The starting design is a 90-residue minibinder whose three helices rest against a Streptomyces ketopantoate reductase C-terminal domain-containing protein.

Target: MERIRAVLEAAGIDAPVPERVMTAMWHKWVFITTFGAVTSLMRGTVGDVYDTPGGPALGPAVLDEAAAVAAAAGHPVPEEERAATLAVVSASGSPMVPSLYRDLTAGHPTEVEHLFGDLTDRARDFNVATPLLDLATLHLRVHQRRVGAPAAGL

Starting design: SDDEEFEEIFEFMYLFLVFKRKERLEKGGKYLTAEEIDKKTEKYFKKFLKAFKEYESEEGGDDDSDFDFSDDVISSLYKKFRFFLILIFA

This is the structural model for those sequences.
């Protein structure tokens, strides 16, 4: 740890090292899948979803699914992190969309399997129910089938 | 646990990828598309292994011949590296 930090600092890299890298990566995974699911399922920005009647409930519901998987994996999401995530993914008037949404709306392949497929596989292994994440995964897989068909098919 | 034994290489992996992301953004690079992920993962993973090997070798100087990962370990590191890359570059 200190050796790696020293080498990177000598190379001019000034980046903080999380004390628990795997926990930090799990929290980022929860954030990205919540952000991706909200925008891809609804085909809109964060603000488009939030400002639609019924929309404010979606972010918290998806987040709680992903956070339950993270908790089962030994990486619970603290309340402060949950609130910080919702401040981004469930916010009135926000024009924010993730790179997943940009790929989706451009008609390009997405990283559905690495972001959602792997997470929902973990959910199955832990017996955690993730109906909204499962729906987002199905939606994105249908998209992949439609845009990826010319080479090999299924 | 086994995760504690790999903690140092995961820390190096994280910092390596944060550096590569910063370097890309400084050169005016855009966000990685899904199509770019596979090619960048392969390219950056080769550089990561070389950098980690040099890091380990410079500390001891005597372990260059003993620092060979098995194919199973390489495959596991590649999967973890791809996971980190996707999340860090997202």
């Amino acid at each position: 740890m200190e050796r790696i930090r020293a080498v990177l600092e000598a190379a001019g890299i000034d980046a903080p090292v999380p004390e628990r890298v795997m926990t930090a990566m799990w929290h980022k995974w929860v954030f990205i899948t919540t952000f991706g699911a909200v925008t891809s399922l609804m085909r809109g920005t964060v603000g488009d979803v939030y400002d639609t009647p019924g929309g404010p409930a979606l972010g918290p519901a998806v987040l709680d699914e992903a956070a339950a998987v993270a908790a089962a994996a030994g990486h619970p999401v603290p309340e402060e992190e949950r609130a910080a995530t919702l401040a981004v993914v469930s916010a009135s008037g926000s024009p924010m969309v993730p790179s997943l949404y940009r790929d989706l709306t451009a008609g390009h392949p997405t990283e559905v399997e690495h972001l959602f497929g792997d997470l929902t596989d973990r959910a199955r292994d832990f017996n955690v129910a993730t109906p909204l994440l499962d729906l987002a995964t199905l939606h994105l897989r249908v998209h992949q089938r439609r845009v990826g068909a010319p080479a090999a098919g299924l | 646990s086994d995760d504690e034994e790999f903690e140092e290489i995961f820390e190096f992996m994280y910092l390596f990828l944060v550096f590569k992301r910063k370097e890309r953004l400084e050169k005016g690079g855009k966000y990685l598309t899904a199509e770019e992920i596979d090619k960048k993962t392969e390219k950056y993973f080769k550089k990561f292994l070389k950098a980690f090997k040099e890091y380990e070798s410079e500390e001891g100087g005597d372990d260059d011949s003993d620092f060979d990962f098995s194919d199973d370990v390489i495959s596991s590191l590649y999967k973890k590296f791809r996971f980190f890359l996707i999340l860090i570059f997202a």

Helix 1 covers a nonpolar patch around target I4, L8, V17 and V21. Helix 2 reaches from target E111 to R3 and V7, while helix 3 lies over target M25, W29 and H114. Below, residues belong to the binder unless marked as the target's. All structures and changes in binding are computed predictions, unconfirmed by measurement.

## Mutant 1

E11 touches target M1 and V21, T33 grazes target D103, Y55 covers target R3, I4 and V7, and R82 bonds with target E111 and H114. True or false: E11L+T33Y+Y55D+R82F weakens binding?

Prediction: True, by a wide margin. No reliable pose emerges. Putting a charge beside nonpolar residues and removing the R82 salt bridge may both hurt.

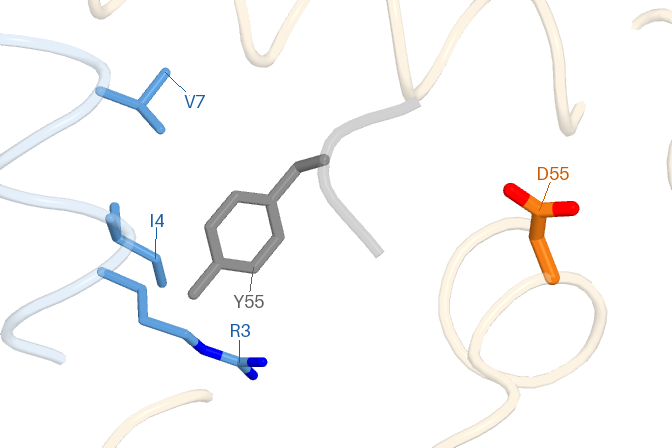
Y55D overlaid on the earlier pose, with the old side chain gray, the new orange, and target R3, I4 and V7 blue. Dashes in these pictures mark polar contacts in a single prediction; a bond that most other predictions lack is treated as absent in the text.

## Mutant 2

E11 sits against target M1 and V21, and A34 meets target D103, T110 and E111. Is binding diminished in E11L+A34K?

Prediction: No, it is enhanced, and this becomes the current lead. L11 adds target I4, V17 and P18, while K34 lies along target P109, T110 and E111. Leucine probably suits the greasy patch better than glutamate, though either swap could be responsible.

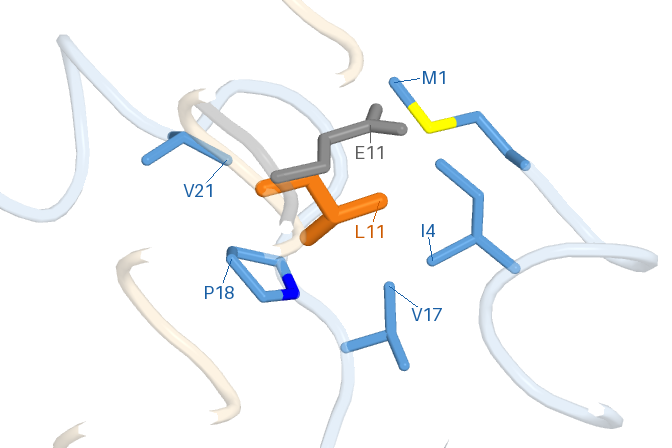
E11L among target M1, I4, V17, P18 and V21.

## Mutant 3

F16 has no lasting contact, K22 grazes target D14, R82 pairs with target E111, and I88 leans on target M25 and K28. Is F16L+K22I+R82Y+I88V better, worse or tied?

Prediction: Much worse than the current lead. The binder cannot be placed with confidence, perhaps because it loses a salt bridge and some nonpolar bulk.

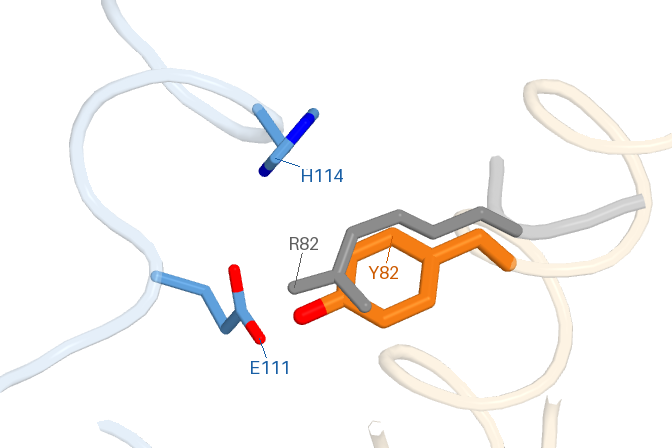
R82Y overlaid on the earlier pose, near target E111 and H114.

## Mutant 4

F10 touches target M22, E59 pairs with target R3, and L87 nestles among target M25, W29 and I32. True or false: F10H+E59Q+L87G makes a weaker binder?

Prediction: True, far weaker. No convincing pose is found. Glycine removes a packing side chain and tends to loosen helices, making L87G a plausible suspect.

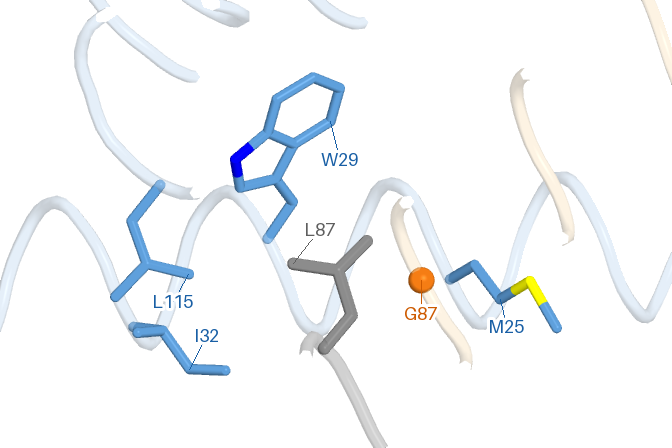
L87G beside target M25, W29, I32 and L115.

## Mutant 5

D38 lies near the like-charged target E111, while E59 and R82 form salt bridges with target R3 and E111 respectively. Does D38N+E59Y+R82L diminish binding?

Prediction: No, it barely shifts, and the current lead stays. Y59 meets target R3 and V7, L82 touches target H114, and K34 now pairs with target E111. New contacts and reduced repulsion may offset the lost bridges.

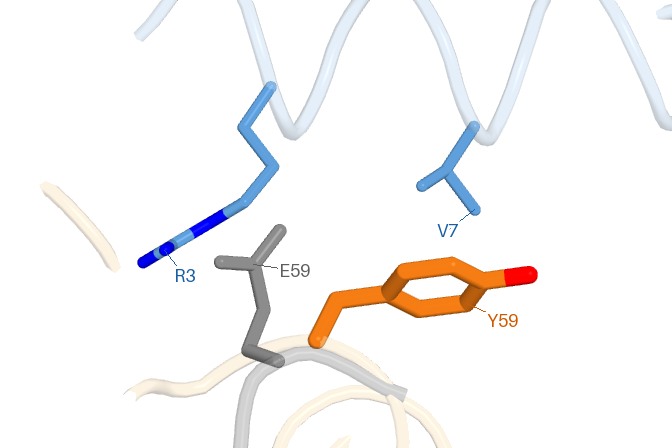
E59Y beside target R3 and V7.

## Mutant 6

L15 touches target L8 and V17, K34 follows target P109 to E111, and L87 meets target M25, W29 and I32. Which tag fits L15K+K34F+L87I: better, worse or tie?

Prediction: Worse, by a lot. K15 and F34 keep those neighbours, while I87 trades target I32 for K28. A charge against nonpolar side chains could be costly, as could the altered branching at 87.

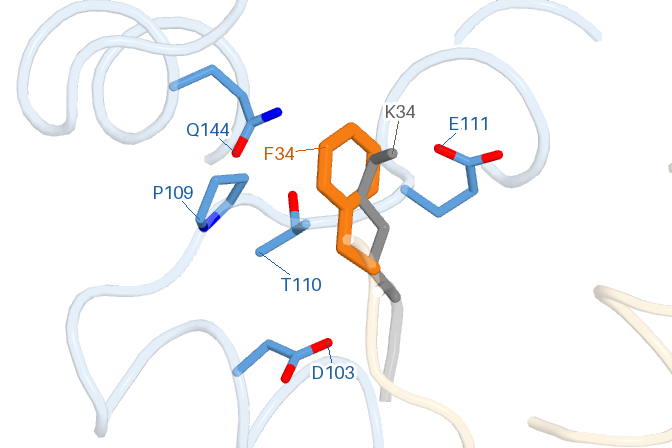
K34F near target D103, P109, T110 and E111.

## Mutant 7

L15 rests on target L8 and V17, K34 lies along target P109 to E111, and E58 has no regular partner. True or false: L15H+K34G+E58V weakens binding?

Prediction: True, greatly. H15 keeps its neighbours and adds target A15, but G34 makes only a backbone hydrogen bond to target D103. Losing the lysine's packing may contribute.

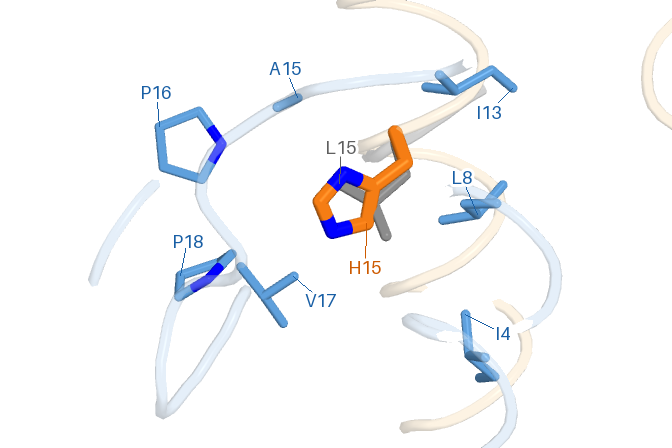
L15H with nearby target residues including L8, A15 and V17.

## Mutant 8

E8 touches target I4, K34 contacts target P109 to E111, and I88 meets target M25 and K28. Is binding diminished in E8K+K34F+I88K?

Prediction: Yes, sharply. There is no trustworthy pose to inspect, but the new lysines might be repelled by target R3 and K28.

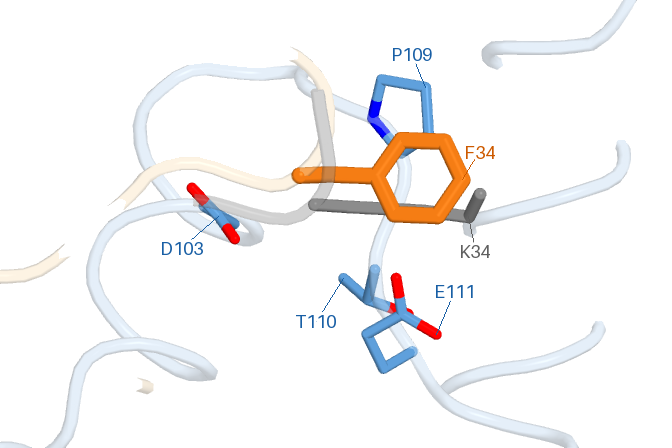
K34F beside target D103, P109, T110 and E111.

## Mutant 9

L15 and F19 cover target L8, V17 and I13, Y55 touches target I4 and V7, and E59 pairs with target R3. Is L15Q+F19K+Y55F+E59L better, worse or tied?

Prediction: Roughly tied, so the swaps are not kept. None of the four new residues holds a steady contact with the target. The contacts do not explain why this costs so little.

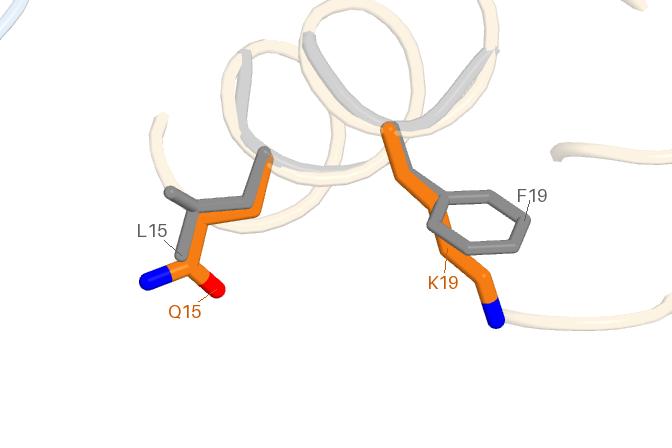
L15Q+F19K with the old binder overlaid on the new pose and no target residue close enough to draw.

## Mutant 10

S1 has no lasting contact, F19 touches target I13, Y31 meets target S99, and Y55 covers target I4 and V7. True or false: S1P+F19Q+Y31G+Y55F makes a weaker binder?

Prediction: False, it is stronger and becomes the current lead. Q19 still touches target I13, and F55 meets target R3 and V7. G31 and L32 make backbone hydrogen bonds to target R102 and S99 respectively, while K30 and T33 also gain contacts. Glycine may let this loop settle closer, although its effect is not isolated.

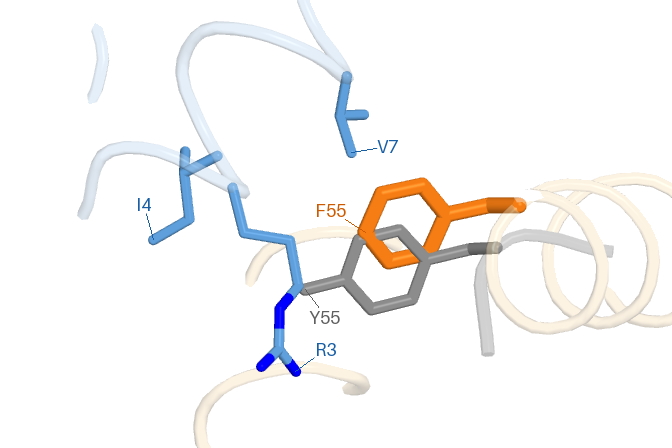
Y55F beside target R3, I4 and V7.

## Mutant 11

L11 sits among target I4, V17, P18 and V21, and K22 grazes target D14. F55 touches target R3 and V7, and I88 meets target M25 and K28. Does L11F+K22E+F55Y+I88V diminish binding?

Prediction: Yes, severely. F11 gains target M1 but loses V17 and P18, E22 has no stable partner, and V88 scarcely reaches target M25. Poorer nonpolar fit and repulsion from target D14 are both plausible causes.

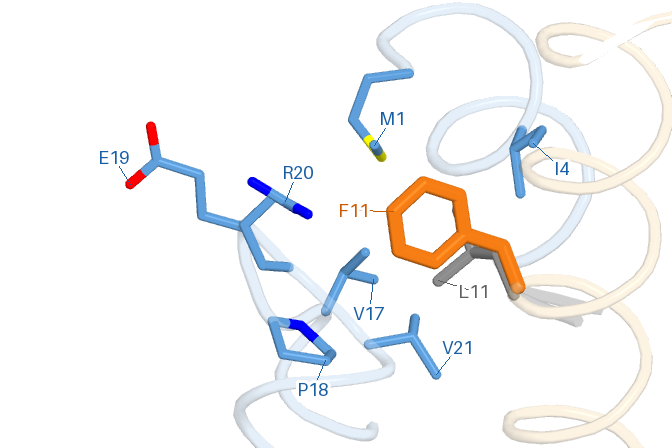
L11F with surrounding target residues including M1, I4, V17 and V21.

## Mutant 12

E59 pairs with target R3, F84 covers target V21, M22 and M25, and I86 touches target E111, H114 and L115. Which tag fits E59L+F84W+I86L: better, worse or tie?

Prediction: Better, making this the current lead. L59 rests on target I4 and V7, with a backbone hydrogen bond to target R3. W84 keeps the same partners, L86 retains target E111 and L115, and K22 gains a salt bridge to target D14. Fuller coverage of nonpolar surface probably helps.

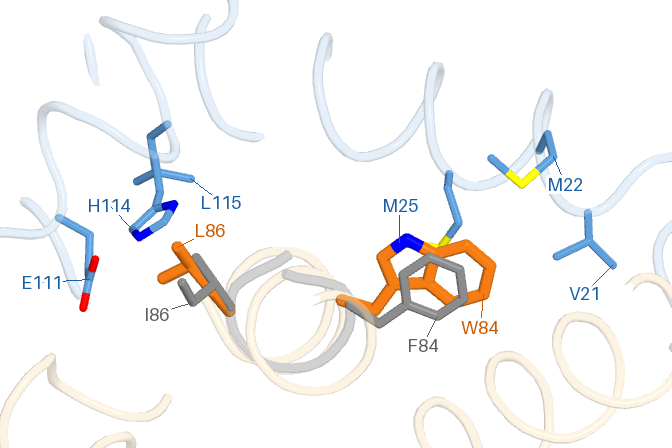
F84W+I86L against target V21, M22, M25, E111, H114 and L115.

## Mutant 13

R24 makes no consistent contact, and K30 lies against target R102. True or false: R24Y+K30N weakens binding?

Prediction: True, it becomes weaker. N30 replaces that packing with a backbone hydrogen bond to target R102, and Y24 finds no partner. The shorter side chain at 30 may support the loop less well, but the contacts offer little explanation.

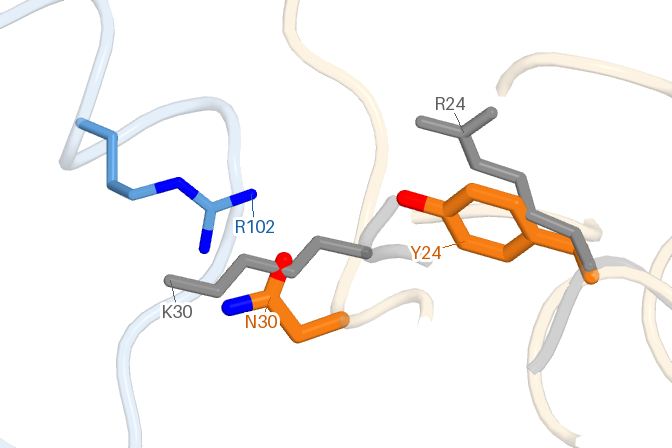
R24Y+K30N with target R102.

## Mutant 14

L32 has a backbone hydrogen bond to target S99, F55 and L59 share target I4 and V7, and F83 touches target W29 and H114. Is binding diminished in L32R+F55I+L59T+F83V?

Prediction: Yes, heavily. No dependable pose results. Removing two aromatic rings and shortening residue 59 probably leaves two separate patches poorly covered.

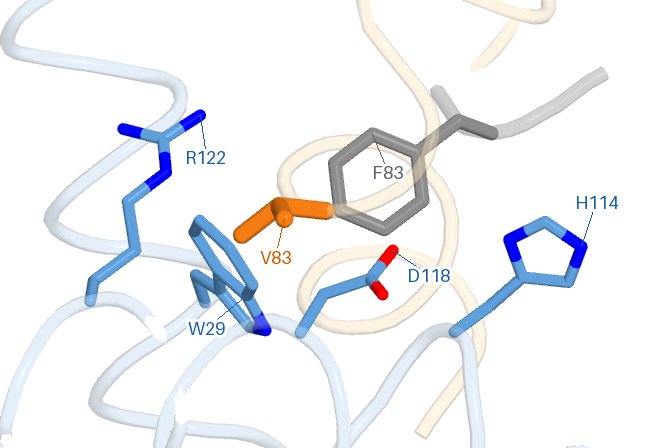
F83V overlaid on the earlier pose, near target W29, H114, D118 and R122.

## Mutant 15

L11 touches target V17, P18 and V21, E36 has no steady partner, and F83 meets target W29 and H114. Is L11K+E36Q+F83M better, worse or tied?

Prediction: Far worse. K11 lies against target M1, V17 and V21, M83 keeps the ring's partners, and Y14 loses target A24 and K28. Charge in a greasy patch and lost aromatic packing are likely contributors.

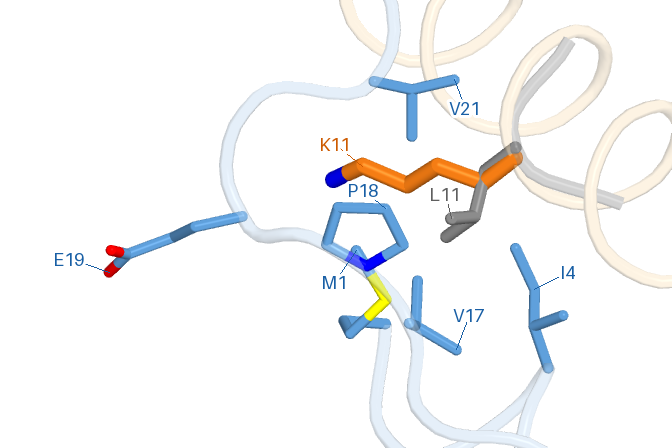
L11K with nearby target residues including M1, V17, P18 and V21.

## What the predictions favor

The best design is mutant 12, predicted to bind far better than the start and modelled with a confident interface. It carries S1P+E11L+F19Q+Y31G+A34K+Y55F+E59L+F84W+I86L.

Final design: PDDEEFEEIFLFMYLFLVQKRKERLEKGGKGLTKEEIDKKTEKYFKKFLKAFKEFESELGGDDDSDFDFSDDVISSLYKKFRFWLLLIFA

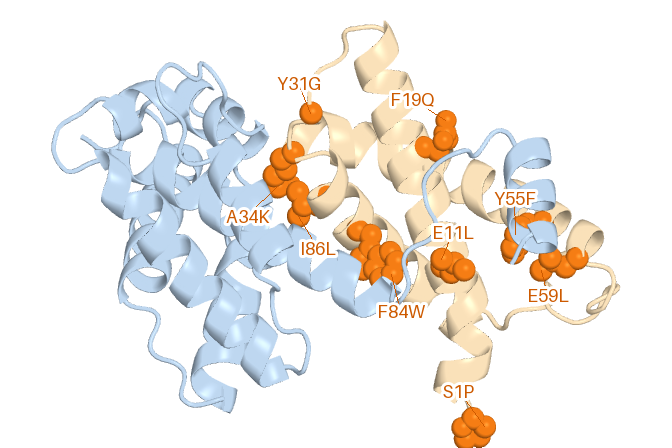
The final complex, with the target pale blue, the binder pale orange and side chains that differ from the start as orange spheres.

Because swaps always come in groups, preferences at single positions are inferences. The predictions favor well-fitted nonpolar side chains: leucine at 11 against target V17 and V21, and phenylalanine at 55 with leucine at 59 over target I4 and V7. On helix 3, they favor aromatics at 83 and 84, with L86, L87 and I88, across target M25, W29 and L115. At the polar edge, they favor glycine at 31 in the loop beside target R102, and lysines at 22 and 34 near target D14 and E111.

Designs are predicted to fare badly with lysine or phenylalanine at 11, smaller side chains at 83, 87 or 88, glycine or phenylalanine at 34, or an aromatic at 82. Leucine at 82 and glutamine at 15 each appear in a tie, so those positions allow some latitude, though lysine and histidine at 15 appear only in much poorer designs.